The SH3 domain of Saccharomyces cerevisiae Cytokinesis protein 2 posed a mixed chemical problem. Its exposed aromatic rings lay beside a loop carrying adjacent positive and negative charges, so a charged side chain drawn to one risked repulsion from the other. All structures and binding effects described here were computed, and none was measured.

Target sequence: PVIEYAKAMYPLIGNEAPGLANFHKGDYLLITEIVNKDWYKGEVYDNDRIDRNHRIGLIPYNFIQLLHQ

Starting antibody Fv: VH: QVQLQQSGPRLVRPSQTLSLTCAISGDSISHVLNPWSWIRQSPSRGLEWLGRTIAQGPGRNDYAVSVKSRITVNPDTSRNQFTLQLNSVTPEDTALYYCARGQFDPASLNDGPFDYWGQGTLVTVSS VL: QSALTQPASVSGSPGQSITISCTGTSSDIVNFDLVNWYQQHPDKAPKVLLYEVTKRHSGVSSRFSGSKSGNTASLTISGLQAEDQADYHCSSLDSSENAVFGGGTKLTVL

The predicted pose of the binder on its target:
Amino acid sequence: PVIEYAKAMYPLIGNEAPGLANFHKGDYLLITEIVNKDWYKGEVYDNDRIDRNHRIGLIPYNFIQLLHQ
Amino acid sequence: QVQLQQSGPRLVRPSQTLSLTCAISGDSISHVLNPWSWIRQSPSRGLEWLGRTIAQGPGRNDYAVSVKSRITVNPDTSRNQFTLQLNSVTPEDTALYYCARGQFDPASLNDGPFDYWGQGTLVTVSS
Amino acid sequence: QSALTQPASVSGSPGQSITISCTGTSSDIVNFDLVNWYQQHPDKAPKVLLYEVTKRHSGVSSRFSGSKSGNTASLTISGLQAEDQADYHCSSLDSSENAVFGGGTKLTVL
Repeated sequence: PVIEYAKAMYPLIGNEAPGLANFHKGDYLLITEIVNKDWYKGEVYDNDRIDRNHRIGLIPYNFIQLLHQ
Repeated sequence: QVQLQQSGPRLVRPSQTLSLTCAISGDSISHVLNPWSWIRQSPSRGLEWLGRTIAQGPGRNDYAVSVKSRITVNPDTSRNQFTLQLNSVTPEDTALYYCARGQFDPASLNDGPFDYWGQGTLVTVSS
Repeated sequence: QSALTQPASVSGSPGQSITISCTGTSSDIVNFDLVNWYQQHPDKAPKVLLYEVTKRHSGVSSRFSGSKSGNTASLTISGLQAEDQADYHCSSLDSSENAVFGGGTKLTVL
């Protein structure tokens, strides 16, 4: 289940490490898990520009801004 | 292979700043899965983690509570190195200082061990 | 001082098995799924032996094994050899997910 929504403030593209999500600056992210203080797990929201194998994965904590309301 | 080469002064006077450099070869300081740490060792306290830097994106630094008010760890991505600055030193800061590479394993979702260490720099704080 | 307590020293004879303990103290919660073990010979930097309690780092002999029970992790060295004489350090993560080390154990091989 989604626990938070976020916006990417920095890109993570071209990183081939397995398990990382890829995203462009400004992409919206669905956060599904807090892994530890450094890492979230989640999904790039509705973005066909991201390869299918990198749409779900690890998201570095400091690359994103959580969207609270 | 991955090597961490330390440099810096071995004698520092009380109240001054201890500064050490760790130069990295065989890996990039900016690799998002690898934080870079300073760890010191003394007979009275054993191994003591001091702080780390993650140099990817906006960066992130974390520091041990015991030194948080005096420590800065700075990455230098252009030189592929990172530094330790420890301000206002006392003789209790006399120790063997190491830099070390940390790890995060995305398959297991766990932090890994410090798998590469510098050669060590014995820093003496005395008049 | 540390959230992790190790015996100051242990000893054994060649061919024996020995065990070094690493026990959490009461003041901090330490992640006992992520205990690492390091070997340090005199005048050398520590090197990784085990991580995640039981996993051997690349190139580490199967004579080294790890386990845990409750708040105690253990390093066992079987078939003790002279070159095993060294300091051994455990580490894990504290409640802030920062690295914390045990006080170290000096192993003497008689």

HC and LC mark the antibody's heavy and light chains, each numbered sequentially. At the start, HC Val32, Leu33 and Phe104 gathered around target Trp39, while CDR-H2 and CDR-L3 met target Lys37 and Asp38. Each candidate made one replacement in the reference, the best design up to that point.

## Candidate 1: HC p.Arg52Asn

For this binder, HC p.Arg52Asn was predicted to hinder binding. The CDR-H2 arginine had formed a salt bridge with target Asp38, whereas the shorter, neutral asparagine found no stable partner. HC Arg60 also lost its hold on target Lys37. The bridge was probably worth more than any repulsion between HC Arg52 and that lysine, and arginine stayed.

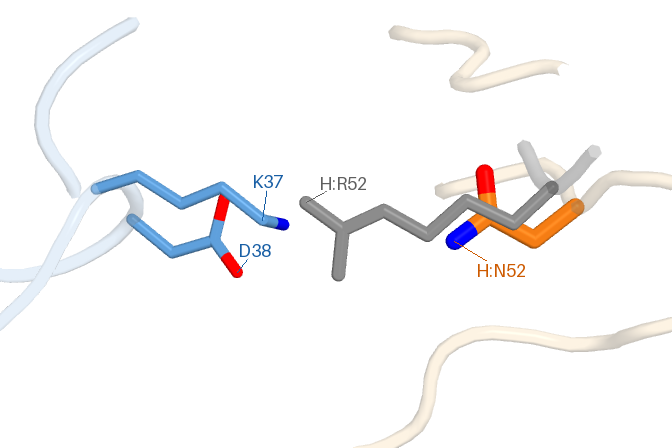
HC p.Arg52Asn is shown with the old side chain in gray, the new in orange, and target Lys37 and Asp38 in blue. These views use one predicted model apiece and draw its polar contacts as dashes; the text counts only contacts that most of the models share.

## Candidate 2: HC p.Leu109Glu

The computed binding verdict on HC p.Leu109Glu was an improvement. In CDR-H3, leucine had rested against target Leu58; glutamate instead formed a salt bridge with target Lys41. That pairing apparently outweighed both the lost hydrophobic contact and the nearby negative charge of target Glu33. This candidate became the reference.

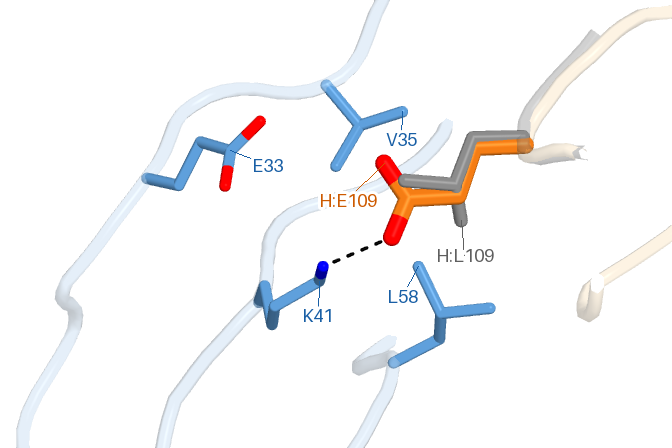
HC p.Leu109Glu is shown with target Glu33, Val35, Lys41 and Leu58.

## Candidate 3: HC p.Phe104Val

The predicted consequence of HC p.Phe104Val was greatly weakened binding, and it was dropped. The CDR-H3 phenylalanine had lain against target Trp39 and Leu58, a hydrophobic surface that valine was probably too small to cover. The variant could not be placed reliably on the target, leaving its contacts unknown.

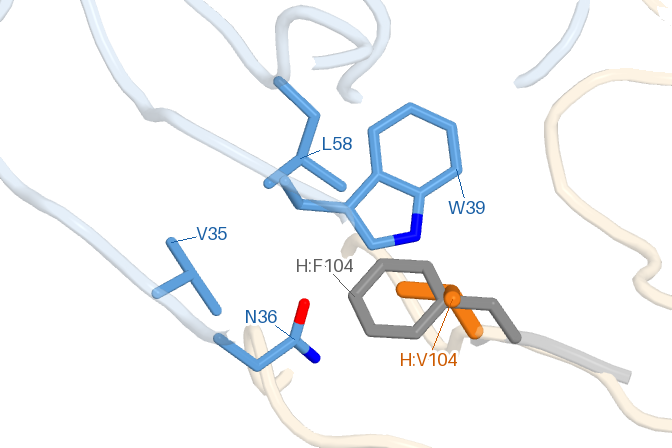
HC p.Phe104Val is shown with target Val35, Asn36, Trp39 and Leu58.

## Candidate 4: HC p.Ala107Ser

Predicted affinity for the HC p.Ala107Ser variant stayed about the same. Neither residue made lasting contact with the target from this CDR-H3 position, so the added hydroxyl presumably had little to offer. The reference stood.

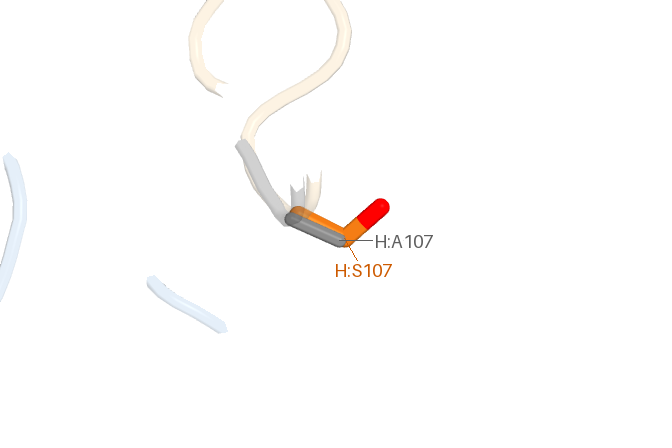
HC p.Ala107Ser is shown with no target residue near enough to draw.

## Candidate 5: HC p.Pro35Gln

The thing to know about HC p.Pro35Gln was that it strengthened the modelled interaction. The CDR-H1 proline had made no consistent contact, and glutamine only grazed target Asp38. Elsewhere, HC Asp62 gained a salt bridge with target Lys37, LC Glu97 lost a hydrogen bond to it, and HC Val32 traded target Trp39 for Leu12. Removing proline may have let the loops settle differently, though the contacts offered no clear explanation. The replacement was carried forward.

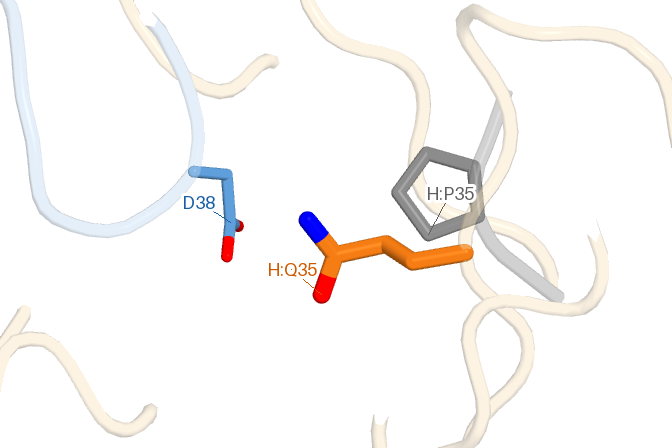
HC p.Pro35Gln is shown with target Asp38.

## Candidate 6: HC p.Gly57Thr

HC p.Gly57Thr hindered this binder's predicted binding and was not kept. The CDR-H2 glycine had brushed target Tyr10 and Phe63. Threonine hydrogen-bonded through its backbone to that tyrosine, but neighbouring HC Pro58 lost contact with target Asn62. The rearrangement may have cost more than the bond returned.

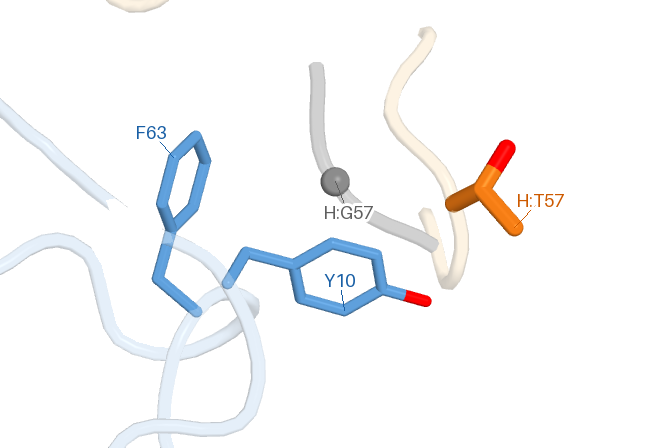
HC p.Gly57Thr is shown with target Tyr10 and Phe63.

## Candidate 7: HC p.Phe104Val

On the updated reference, the computed verdict on HC p.Phe104Val was again much worse binding. The ring's contacts with target Trp39 and Leu58 gave way to a complex too uncertain to interpret. HC Gln35 evidently could not compensate, and phenylalanine remained.

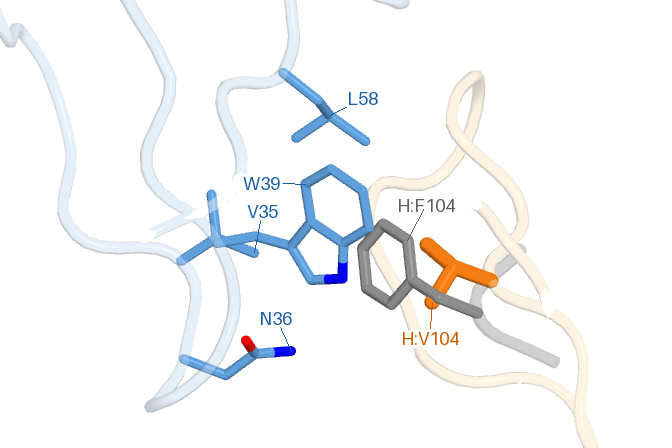
HC p.Phe104Val appears beside target Val35, Asn36, Trp39 and Leu58.

## Candidate 8: HC p.Arg52Tyr

The consequence of HC p.Arg52Tyr was weaker predicted binding. Tyrosine leaned on target Lys37 and hydrogen-bonded to target Asp38, but could not reproduce the salt bridge. Together with the asparagine result, this suggested that positive charge mattered here, beyond simply reaching the target. Arginine was retained.

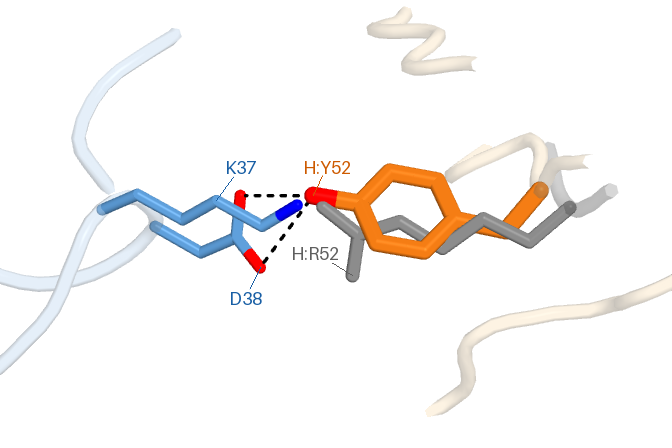
HC p.Arg52Tyr is shown with target Lys37 and Asp38.

## Candidate 9: LC p.Ser96Asn

Predicted affinity with LC p.Ser96Asn was essentially unchanged, and the reference stood. Both residues hydrogen-bonded to target Lys37 through the CDR-L3 backbone, which probably made the side chain unimportant.

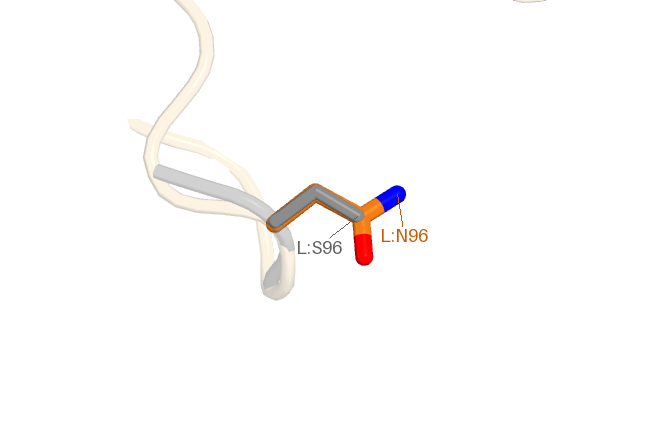
LC p.Ser96Asn is shown with no target residue close enough to include.

## Candidate 10: HC p.Gly57Val

The point about HC p.Gly57Val was that it left the modelled interaction about as strong as before. Valine packed against target Tyr10, which glycine had only skimmed. Since valine resembles threonine in shape, bulk alone seemed unlikely to explain the earlier loss; threonine's hydroxyl may have contributed. Glycine stayed.

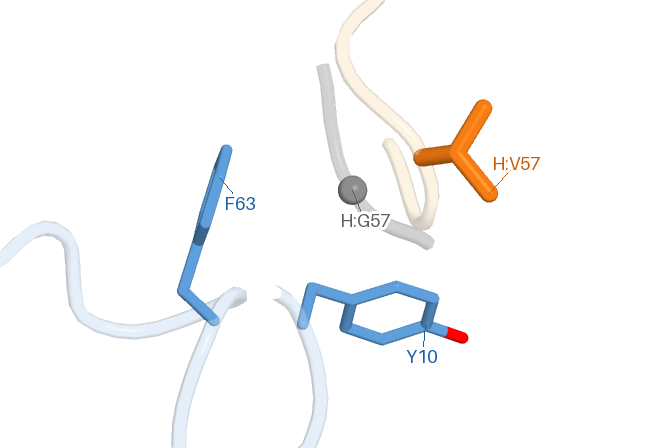
HC p.Gly57Val is shown with target Tyr10 and Phe63.

## Candidate 11: LC p.Ser96Glu

For this binder, LC p.Ser96Glu was predicted to be neutral and was not adopted. The backbone hydrogen bond to target Lys37 persisted, but glutamate formed no salt bridge with it, again suggesting that this position worked through its main chain.

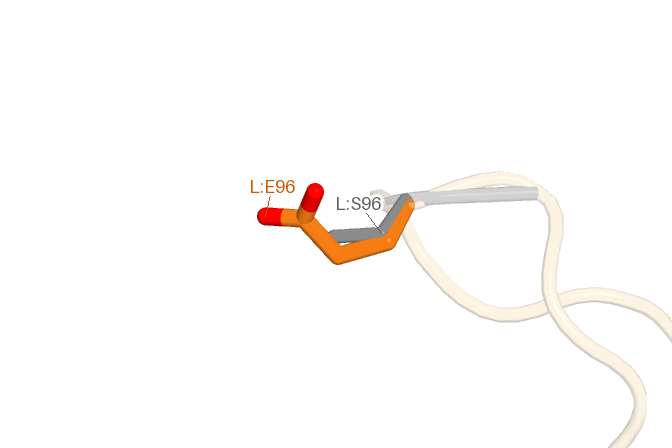
LC p.Ser96Glu is shown with no target residue within drawing range.

## Candidate 12: HC p.Glu109Tyr

The verdict on HC p.Glu109Tyr was that computed binding held steady. Tyrosine exchanged the salt bridge to target Lys41 for a hydrogen bond and lay against target Val35, Lys41 and Leu58. Added packing and relief from the charge of target Glu33 plausibly balanced the lost bridge. The reference kept glutamate.

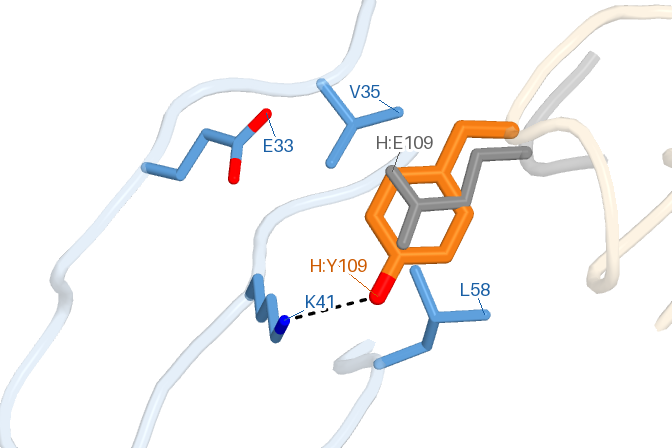
HC p.Glu109Tyr is shown with target Glu33, Val35, Lys41 and Leu58.

## Candidate 13: HC p.Asp111Asn

The predicted consequence of HC p.Asp111Asn was preserved binding. The CDR-H3 aspartate had sat near the like charge of target Asp38, while asparagine lightly touched target Asn36. Removing the apparent repulsion brought no clear benefit, so aspartate remained.

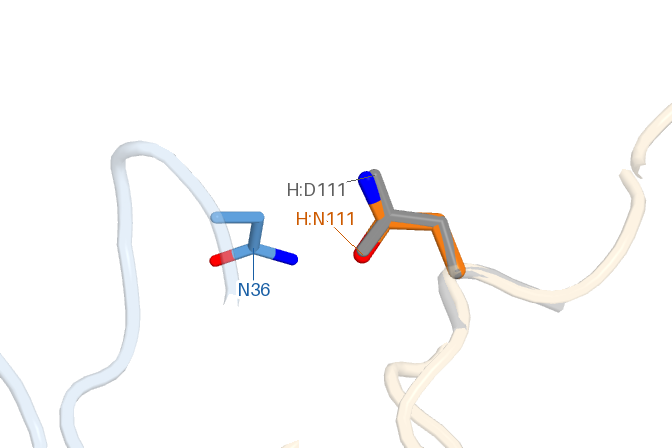
HC p.Asp111Asn is shown with target Asn36.

## Candidate 14: HC p.Asp111Phe

Predicted affinity for the HC p.Asp111Phe variant went down, and it was set aside. Phenylalanine also removed the charge near target Asp38 but made no stable target contact. Because asparagine had been tolerated, the ring's bulk or hydrophobicity was the likelier cause.

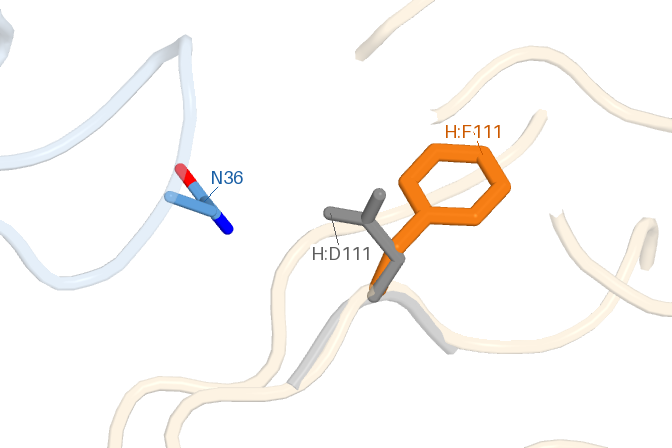
HC p.Asp111Phe is shown with target Asn36.

## Candidate 15: HC p.Pro58Ser

The thing to know about HC p.Pro58Ser was that it slightly strengthened the predicted interaction. Proline had rested on target Tyr10 and Asn62. Serine kept the tyrosine contact and hydrogen-bonded to the asparagine's backbone through both its main chain and its side chain. Proline has neither an amide hydrogen nor a hydroxyl, which may explain the small gain. This became the reference.

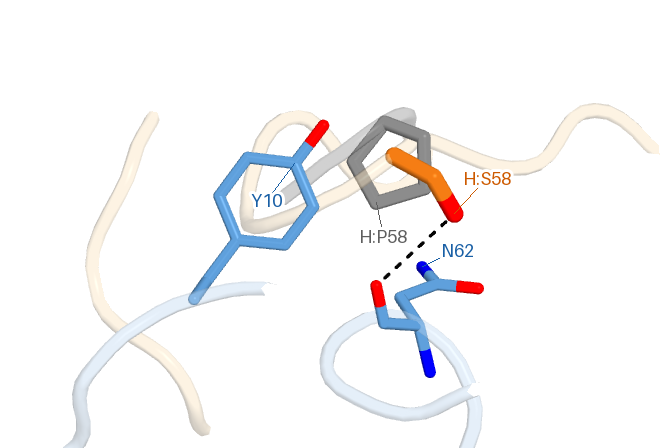
HC p.Pro58Ser is shown with target Tyr10 and Asn62.

## Candidate 16: HC p.Gln56Val

For this binder, HC p.Gln56Val was computed to be roughly neutral. Valine preserved glutamine's contact with target Phe63 and added a backbone hydrogen bond to target Asn62. Packing lost between HC Val32 and target Glu16, and between HC Ile54 and target Asp38, may have offset it. Glutamine stayed.

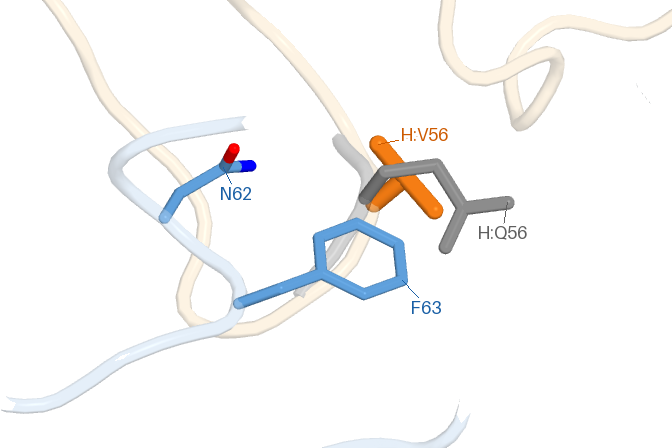
HC p.Gln56Val is shown with target Asn62 and Phe63.

## The resulting design

The best design was candidate 15, combining HC p.Pro35Gln, p.Pro58Ser and p.Leu109Glu. Its predicted binding was far better than that of the starting antibody, and its interface was modelled with confidence.

Final sequences: VH: QVQLQQSGPRLVRPSQTLSLTCAISGDSISHVLNQWSWIRQSPSRGLEWLGRTIAQGSGRNDYAVSVKSRITVNPDTSRNQFTLQLNSVTPEDTALYYCARGQFDPASENDGPFDYWGQGTLVTVSS VL: QSALTQPASVSGSPGQSITISCTGTSSDIVNFDLVNWYQQHPDKAPKVLLYEVTKRHSGVSSRFSGSKSGNTASLTISGLQAEDQADYHCSSLDSSENAVFGGGTKLTVL

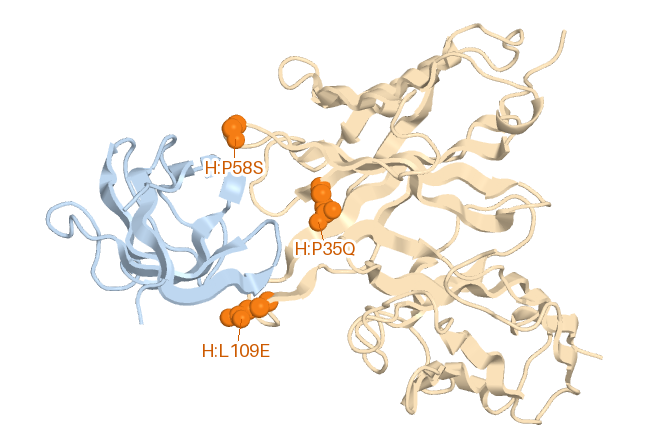
The whole complex is shown with the target in pale blue, the binder in pale orange and the replaced side chains as orange spheres.

## What the predictions favored

Above all, the predictions favored the aromatic HC Phe104 against target Val35, Trp39 and Leu58. They also favored positive HC Arg52 opposite target Asp38, and a side chain at HC 109 able to bond with target Lys41, whether glutamate or tyrosine. Glutamine was preferred to proline at HC 35, perhaps indirectly, and hydrogen-bonding serine was slightly preferred at HC 58. HC Val32, Leu33 and Arg60 and LC Glu97 and Asn98 also lined the interface but were never varied.

HC 56, HC 107 and LC 96 tolerated the replacements tried without benefit. The predictions argued against shrinking HC 104, neutralizing HC 52, placing threonine at HC 57, or exchanging the small polar residue at HC 111 for a bulky hydrophobic one.